Researcher: How does an antibody grip a surface where acidic loops lie beside lysines and exposed hydrophobic side chains? The target is a ribosomal protein eL8/eL30/eS12/Gadd45 domain-containing protein from Eubacteriales.

Target sequence: MKDKVFNYLGLAARGRLIVNGYNTCIFMAGKGKIKLIIMAEDLSENSAKKMIKLAKSRNIPYRVYGDKESLSHITGRTDSGIFGITDENITKVILEEIDHKKS

Starting antibody Fv: VH: QVQLVQSGAEVKKPGASVKVSCKASGYTSTGGVMHWVRQAPGQGLEWMGRIHINTGITKYAPRLQDRVTMTRDTSTSTVYMELSSLRSEDTAVYYCARLDYSDKGIELYWGQGTTVTVSS VL: DVVMTQSPLSLPVTLGQPASISCKSSQSLVFSDGNNYLNWFQQRPGQSPRRLIYEASDRASGVPDRFSGSGSGTDFTLKISRVEAEDVGVYYCMQNLQTPYTFGQGTRLEIK

Predicted complex (target, then binder):
Amino acid sequence: MKDKVFNYLGLAARGRLIVNGYNTCIFMAGKGKIKLIIMAEDLSENSAKKMIKLAKSRNIPYRVYGDKESLSHITGRTDSGIFGITDENITKVILEEIDHKKS
Amino acid sequence: QVQLVQSGAEVKKPGASVKVSCKASGYTSTGGVMHWVRQAPGQGLEWMGRIHINTGITKYAPRLQDRVTMTRDTSTSTVYMELSSLRSEDTAVYYCARLDYSDKGIELYWGQGTTVTVSS
Amino acid sequence: DVVMTQSPLSLPVTLGQPASISCKSSQSLVFSDGNNYLNWFQQRPGQSPRRLIYEASDRASGVPDRFSGSGSGTDFTLKISRVEAEDVGVYYCMQNLQTPYTFGQGTRLEIK
């Protein structure tokens, strides 16, 4: 995979440092386990709004990246539009990669 | 508030290419997606494709994928749509539309449209 | 491709009266998250499209409450409770469940 962000997401999945799905991310965020929320660009707006509200209330960074098909493929998770990263170190490198591409 | 301003009208001959720009202002840092939609005279709307603002990753409508290219220049906050091998049926108004994720929620903004006329 | 079929294609309405537009999709627009990926757009003469409704029933920001959407799966309806002169234009449904995203043919609303 040429995309560094997707490579880090794949590493997180293999290391069991990623969870997926709206309800799972809410549950894990409530336990303070979520360090970063990734949302697919084709996620429903209602789901995205709910996740943004949750992320803000818990001071969790969030980013829109990729689409449901590509994220599901690289993470090996079934057809999901919401992912939670549970590792601080992988979160840091993912954010650096995403934020560099914006400039 | 996001504002989208598109480049001006174009008149082209069959076989040529056209490149329409869409410049954004007032954007947020959370990402977004730029869509392109066209409308032939007296016709409905046709989705052409989208480009991820942050990544440059594209998805095109299959009918157009061999002729359309979408790119972005993050330094100028501008997205481009280029359509090659133009035909008379490509005569249309071309719109950019941006889905933007901000503190106020999720909003869809439209450019003013760019008329492209393909005539022999 | 998901085919979107609107009816009627032409809708003359008396000012102040209700209007209703139907949109049918060739397959369900419900994703595994339970949401309907169906939008309604308005295009006034000479203007860019404007989104009225997303996810079948949610009004976009700044859209008057006389506009409402309903339906699920394959059958969707846009209603205008009391048509005003500014409502003249063409209305499109659009699915954004899967690419290519597709629009209905449009319904032209005119004042009698």
């Amino acid at each position: 995979m040429k995309d560094k962000v997707f490579n880090y997401l794949g590493l997180a999945a293999r290391g069991r440092l990623i969870v997926n799905g709206y309800n799972t991310c809410i549950f894990m965020a409530g336990k303070g386990k979520i360090k970063l929320i990734i949302m697919a660009e084709d996620l429903s707006e209602n789901s995205a709004k709910k996740m943004i509200k949750l992320a803000k209330s818990r001071n969790i960074p969030y980013r829109v990246y990729g689409d449901k098909e590509s994220l599901s493929h690289i993470t090996g998770r079934t057809d999901s539009g919401i992912f939670g990263i549970t590792d601080e170190n992988i979160t840091k490198v993912i954010l650096e990669e995403i934020d560099h591409k914006k400039s | 508030q996001v504002q989208l301003v598109q480049s001006g009208a174009e008149v082209k001959k069959p076989g040529a290419s056209v490149k329409v720009s869409c410049k954004a202002s007032g954007y947020t840092s959370t990402g977004g997606v730029m869509h392109w939609v066209r409308q032939a005279p007296g016709q409905g709307l046709e989705w052409m494709g989208r480009i991820h603002i942050n990544t440059g990753i594209t998805k095109y409508a299959p009918r157009l994928q061999d002729r359309v290219t979408m790119t972005r220049d993050t330094s100028t906050s501008t997205v481009y749509m280029e359509l090659s091998s133009l035909r008379s049926e490509d005569t249309a108004v071309y719109y950019c539309a941006r889905l933007d994720y901000s503190d106020k929620g999720i909003e869809l903004y439209w450019g003013q449209g760019t008329t492209v006329t393909v005539s022999s | 491709d998901v085919v979107m079929t609107q009816s009627p294609l032409s809708l003359p309405v008396t000012l102040g009266q209700p209007a209703s537009i139907s949109c049918k999709s060739s397959q369900s627009l419900v994703f595994s998250d339970g949401n309907n990926y169906l939008n309604w757009f308005q295009q006034r003469p000479g203007q860019s499209p404007r989104r009225l409704i997303y996810e079948a029933s949610d009004r976009a920001s700044g859209v008057p409450d006389r506009f409402s959407g309903s339906g699920s799966g394959t059958d969707f309806t846009l209603k205008i409770s009391r048509v005003e002169a500014e409502d003249v234009g063409v209305y499109y449904c659009m699915q954004n469940l899967q690419t290519p995203y597709t629009f209905g043919q449009g319904t032209r609303l005119e004042i009698k």

Modeller: It has to cover the hydrophobic patches while leaving each charge a partner or access to water. All structures and outcomes here come from computation, not measurement. Numbering is sequential along each chain; antibody residues are marked VH or VL, and the rest belong to the target.

Researcher: What happens in the first trial, VH p.Arg50Leu with VL p.Ser32Ala?

Modeller: Predicted affinity is about the same, so the start remains the incumbent, our best design so far. Leucine gives up arginine's salt bridges to Glu41 and Asp67. VH Lys59 picks up Asp67 and the alanine settles against Asp79, which may compensate.

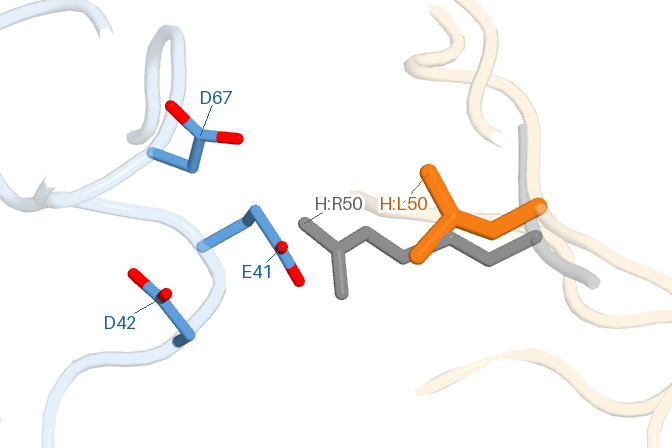
VH p.Arg50Leu near Glu41, Asp42 and Asp67, with the old side chain gray, the new one orange and target residues blue. These views use one predicted model apiece and draw its polar contacts as dashes; the text counts only contacts that most of the models share.

Researcher: And VH p.Tyr101Arg with VL p.Tyr101Phe?

Modeller: The pair is predicted to diminish binding. VH Tyr101 hydrogen-bonds to the Glu41 backbone and lies against Ala48, Ile52 and Val64, whereas VL Tyr101 only grazes Asp42. The variant cannot be placed reliably. Arginine probably suits that hydrophobic patch poorly, but neither change is tested alone.

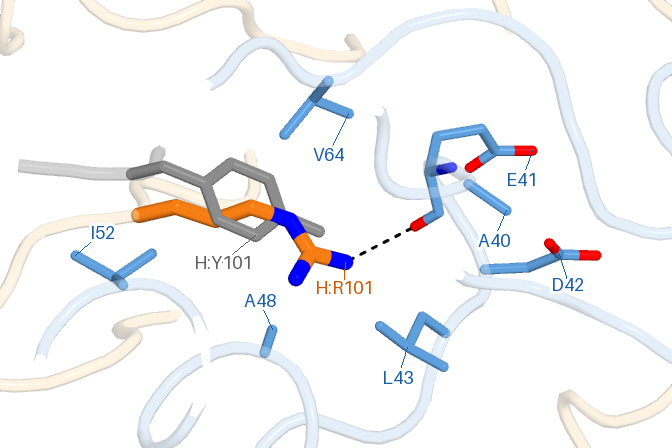
VH p.Tyr101Arg with target Glu41, Ala48, Ile52 and Val64.

Researcher: What about VH p.Asn54Phe with VH p.Ile106Leu?

Modeller: The predicted effect is neutral. Phenylalanine meets Lys102 as asparagine does, while leucine keeps Glu45 but loses Lys49. The aromatic ring finds no additional partner.

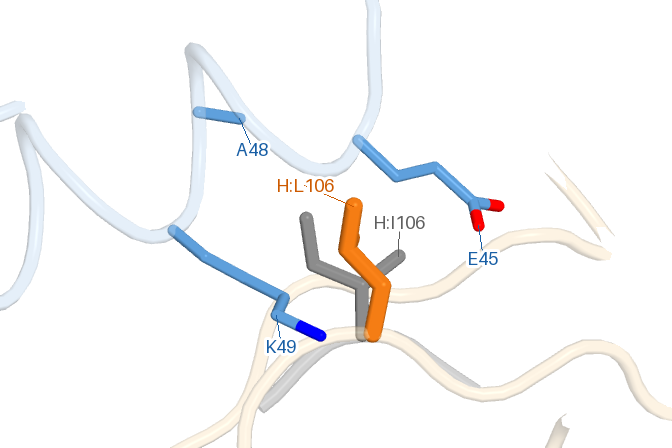
VH p.Ile106Leu beside target Glu45, Ala48 and Lys49.

Researcher: How does VH p.Val33Thr fare?

Modeller: The modelled interaction holds steady. Threonine has much the same branched shape as valine, and both rest against Glu41 from CDR-H1.

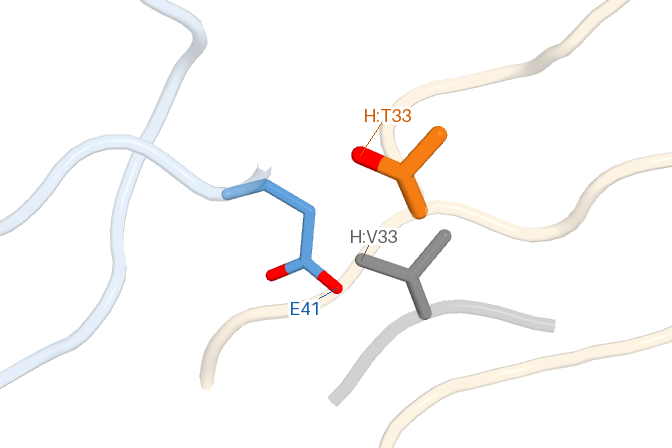
VH p.Val33Thr beside target Glu41.

Researcher: And VH p.Val33Ala?

Modeller: Predicted affinity increases greatly, and this becomes the incumbent. Alanine still touches Glu41, while VH Asn54 now reaches Tyr65 and VH Leu99 reaches Glu45. Since valine and threonine behave alike, I infer that removing their branch lets the surrounding loops seat better.

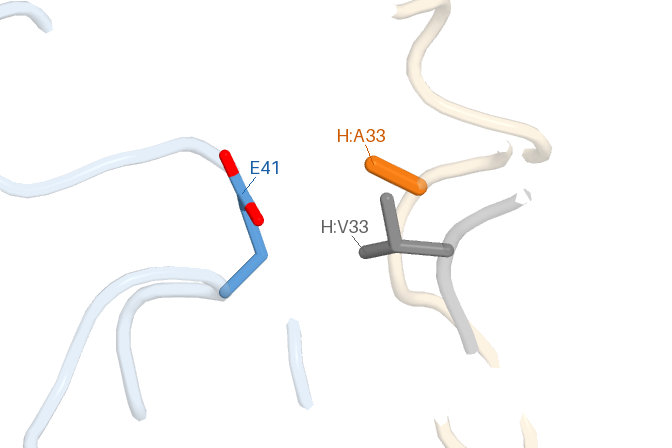
VH p.Val33Ala beside target Glu41.

Researcher: What does VH p.Gly32Asn do next door?

Modeller: Its predicted effect is negative. Glycine skims Glu41 and Val64; asparagine skims only Val64. Some contacts form elsewhere, but VH Leu99 leaves Glu45 and VL Ser32 leaves Asp79. A side chain here may disturb how the antibody sits.

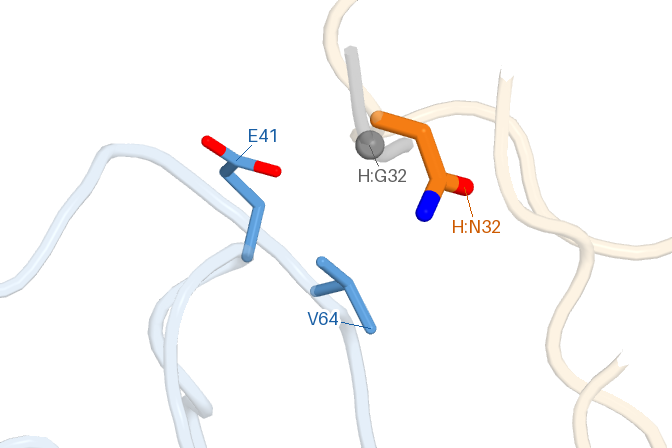
VH p.Gly32Asn near target Glu41 and Val64.

Researcher: How about VL p.Phe31Asp with VL p.Asp58Tyr?

Modeller: Together they are predicted to boost binding, and both carry forward. In CDR-L1, aspartate replaces phenylalanine's packing against Lys68 and Asp79 with a salt bridge to Lys68. In CDR-L2, tyrosine trades a hydrogen bond to Asn46 for packing against it. Charge pairing or the added surface could outweigh the hydrogen bonds that VL Tyr37 and VL Glu55 also lose, but the credit cannot be divided.

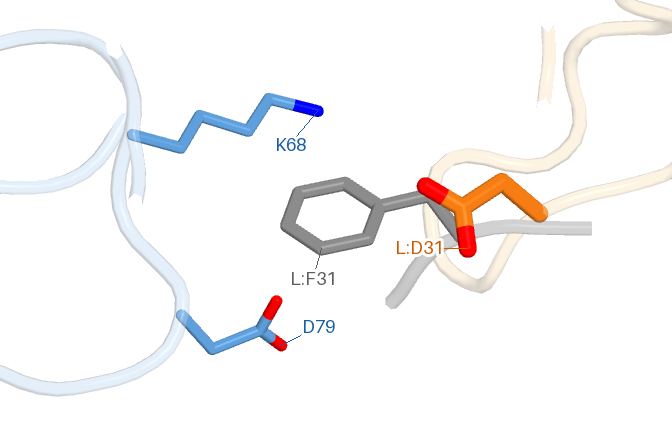
VL p.Phe31Asp with target Lys68 and Asp79.

Researcher: What follows from VL p.Glu55Tyr?

Modeller: The modelled interaction gets much weaker. This CDR-L2 glutamate fits against Ser44, Glu45 and Asn46, hydrogen-bonding to the backbone of the latter two. A carboxylate suits the exposed amides at the start of a helix, and tyrosine probably cannot substitute, though the variant's binding geometry is uncertain.

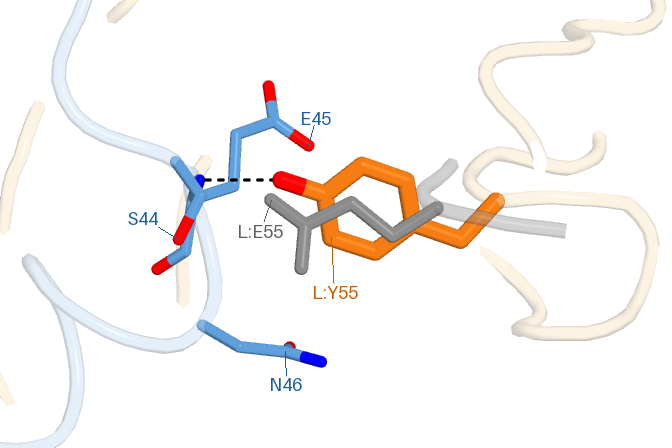
VL p.Glu55Tyr beside target Ser44, Glu45 and Asn46.

Researcher: And VH p.His52Ser with VH p.Gly105Pro?

Modeller: Predicted affinity hardly moves. Histidine's packing against Glu41, Gly66 and Asp67 gives way to a serine hydrogen bond with Glu41. That may offset VH Arg50 losing its Glu41 salt bridge and VH Tyr101 losing Ile52. Neither glycine nor proline at VH 105 engages the target consistently.

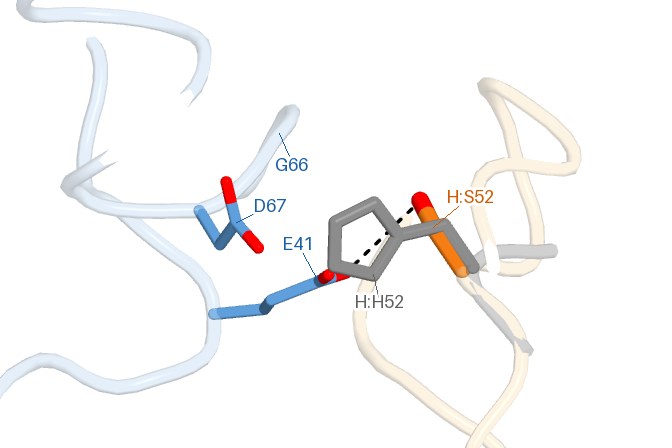
VH p.His52Ser near target Glu41, Gly66 and Asp67.

Researcher: What about the framework change VL p.Tyr54Lys?

Modeller: Binding is predicted to stay level. Tyrosine leans on Glu45 and hydrogen-bonds to Lys49; lysine merely brushes Glu45, forming no salt bridge despite the opposite charge. A new hydrogen bond from VL Asn35 to Asn46 may balance the loss.

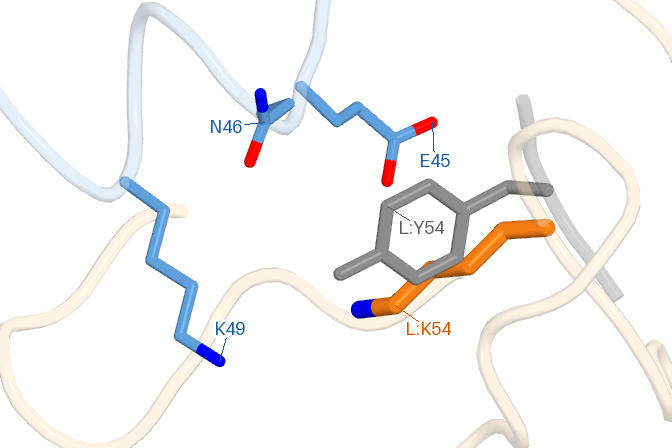
VL p.Tyr54Lys with target Glu45, Asn46 and Lys49.

Researcher: How does VH p.Ser102Ile turn out?

Modeller: Predicted affinity decreases sharply. This CDR-H3 serine lightly touches Ile52 and Tyr62, isoleucine makes no lasting contact, and VH Ile106 loses Lys49. Those small differences do not explain so large a drop.

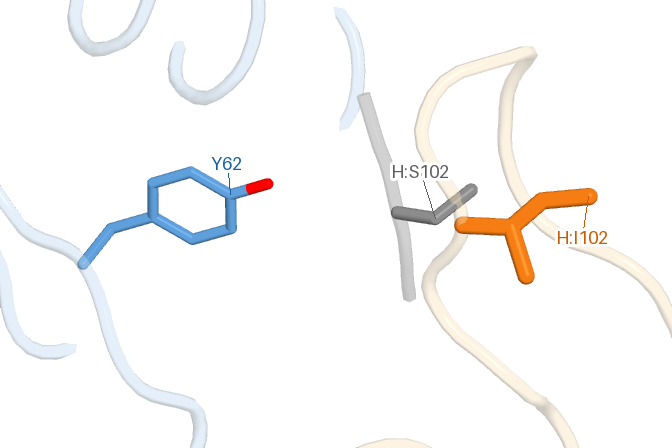
VH p.Ser102Ile near target Tyr62.

Researcher: And VH p.Asn54Ser?

Modeller: There is no appreciable predicted effect. Both small polar side chains rest against Tyr65, and the incumbent keeps asparagine.

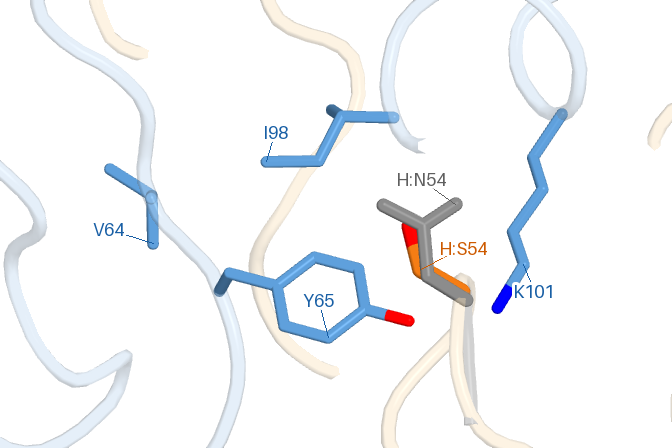
VH p.Asn54Ser with target Val64, Tyr65, Ile98 and Lys101.

Researcher: What comes of VH p.Arg50Asn with VH p.His52Thr?

Modeller: The modelled interaction gets stronger, making this the incumbent. Asparagine surrenders the salt bridges to Glu41 and Asp67, and threonine retains only Gly66 among histidine's partners. Meanwhile, VH Asn54 gains hydrogen bonds to the Val64 and Gly66 backbone, and VH Lys59 switches a salt bridge from Glu69 to Asp42. This smaller pair may let CDR-H2 fit the backbone better. Earlier trials shrinking either position, alongside other changes, are neutral, so size alone is an incomplete explanation.

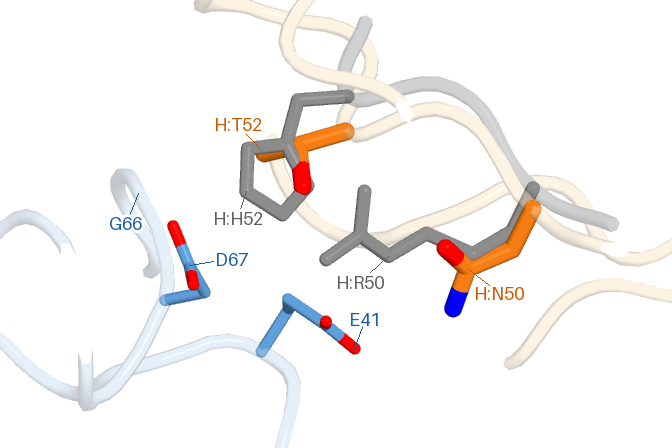
VH p.His52Thr and VH p.Arg50Asn near target Glu41, Gly66 and Asp67.

Researcher: How about VH p.Ile106Ala with VL p.Asp33Glu?

Modeller: Predicted binding is essentially unchanged. Alanine keeps Glu45 but loses Ala48, Lys49 and Ile52, and either acid at VL 33 stays peripheral. The VL Asp31 salt bridge also goes. New contacts may compensate: VH Asp103 meets Ile52 and Lys53, and VL Glu55 hydrogen-bonds to Ser44.

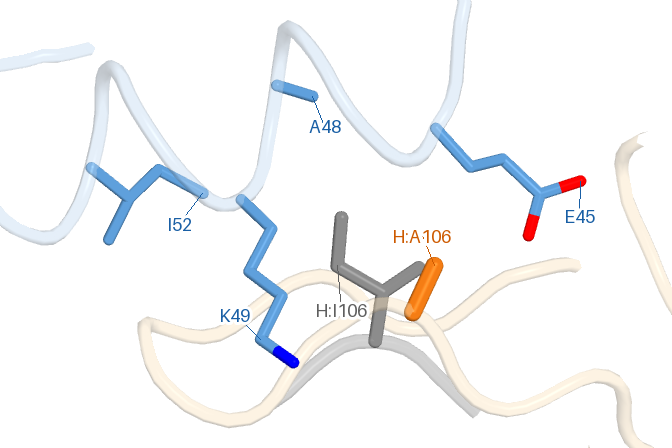
VH p.Ile106Ala beside target Glu45, Ala48, Lys49 and Ile52.

Researcher: And VH p.Ile57Trp with VL p.Tyr37Ser?

Modeller: This combination is predicted to diminish binding. Tryptophan extends beyond isoleucine's partner, Phe6, to Met1, Asp3 and Ser70, but neighbouring CDR-H2 residues lose their hold on Gly66 and Phe6. Serine also forfeits tyrosine's contact with Ser44. Either a displaced loop or the missing tyrosine could be responsible.

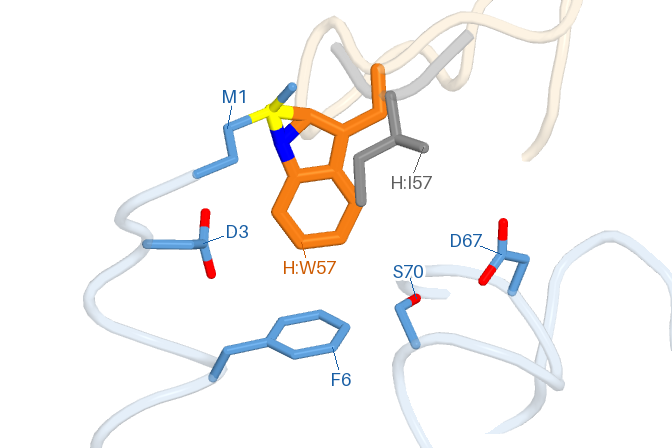
VH p.Ile57Trp with target Met1, Asp3, Phe6 and Ser70.

Researcher: What happens with VH p.Ile53Leu and VL p.Asn35Asp?

Modeller: The modelled interaction is comparable to the incumbent's. Neither residue at VH 53 has a stable target partner. Aspartate, similar in shape to asparagine, preserves the packing and hydrogen bond at Ser44 and adds a bond to Asn46, without evident benefit.

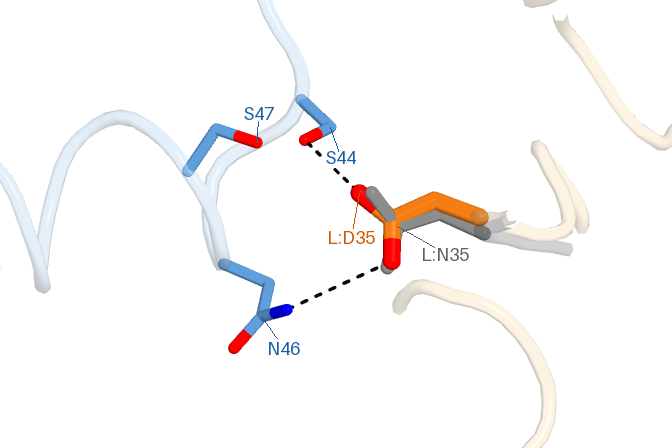
VL p.Asn35Asp near target Ser44, Asn46 and Ser47.

Researcher: And VH p.Gly31Tyr with VH p.Thr55Leu?

Modeller: The predicted effect is strongly negative. Tyrosine lies against Arg63 and Val64, where glycine only grazes Val64, and leucine adds Asp3 to threonine's Phe6 and Tyr65. However, VH Asn54 loses its backbone hydrogen bonds and VH Thr52 leaves Gly66. Added bulk at either position may lift CDR-H2 out of place.

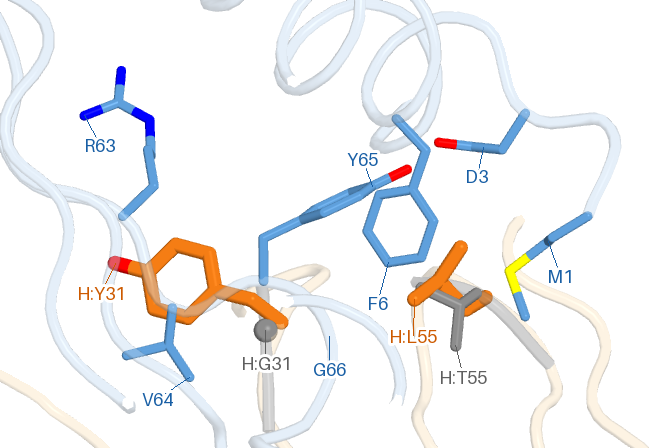
VH p.Thr55Leu and VH p.Gly31Tyr with target Asp3, Phe6, Arg63, Val64, Tyr65 and Gly66.

Researcher: Which design is best overall?

Modeller: The one combining VH p.Val33Ala, VH p.Arg50Asn, VH p.His52Thr, VL p.Phe31Asp and VL p.Asp58Tyr. Its predicted binding is far stronger than the start's, and its interface is modelled with confidence.

Final sequence: VH: QVQLVQSGAEVKKPGASVKVSCKASGYTSTGGAMHWVRQAPGQGLEWMGNITINTGITKYAPRLQDRVTMTRDTSTSTVYMELSSLRSEDTAVYYCARLDYSDKGIELYWGQGTTVTVSS VL: DVVMTQSPLSLPVTLGQPASISCKSSQSLVDSDGNNYLNWFQQRPGQSPRRLIYEASYRASGVPDRFSGSGSGTDFTLKISRVEAEDVGVYYCMQNLQTPYTFGQGTRLEIK

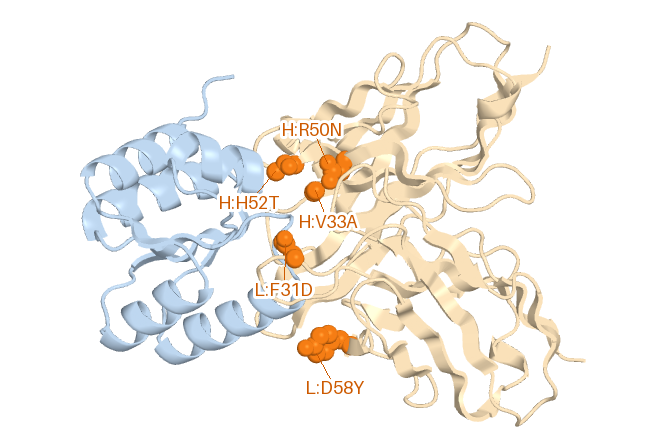
The final complex, with the target pale blue, the antibody pale orange and side chains differing from the start as orange spheres.

Researcher: So what does this target want from a binder?

Modeller: The predictions favor a close fit to its exposed backbone. That means VH Tyr101 bonding to Glu41 while covering Ile52 and Val64, and the VL Glu55 carboxylate meeting Glu45 and Asn46. They also favor alanine at VH 33 and the compact VH Asn50 and VH Thr52 pair, with which VH Asn54 reaches the Val64 and Gly66 backbone.

Around that core, VH Lys59 pairs with Asp42 and Asp67, and VL Arg51 with Glu45. An acid at VL 31 facing Lys68 is favored jointly with tyrosine at VL 58 against Asn46. VH 106 and VL 54 appear more tolerant.

The predictions argue against asparagine at VH 32, isoleucine at VH 102, tyrosine at VL 55, and the combinations that replace VH Tyr101 or enlarge VH 31, VH 55 or VH 57. Extra side-chain contact appears to be a poor trade when it costs hydrogen bonds to the target's backbone.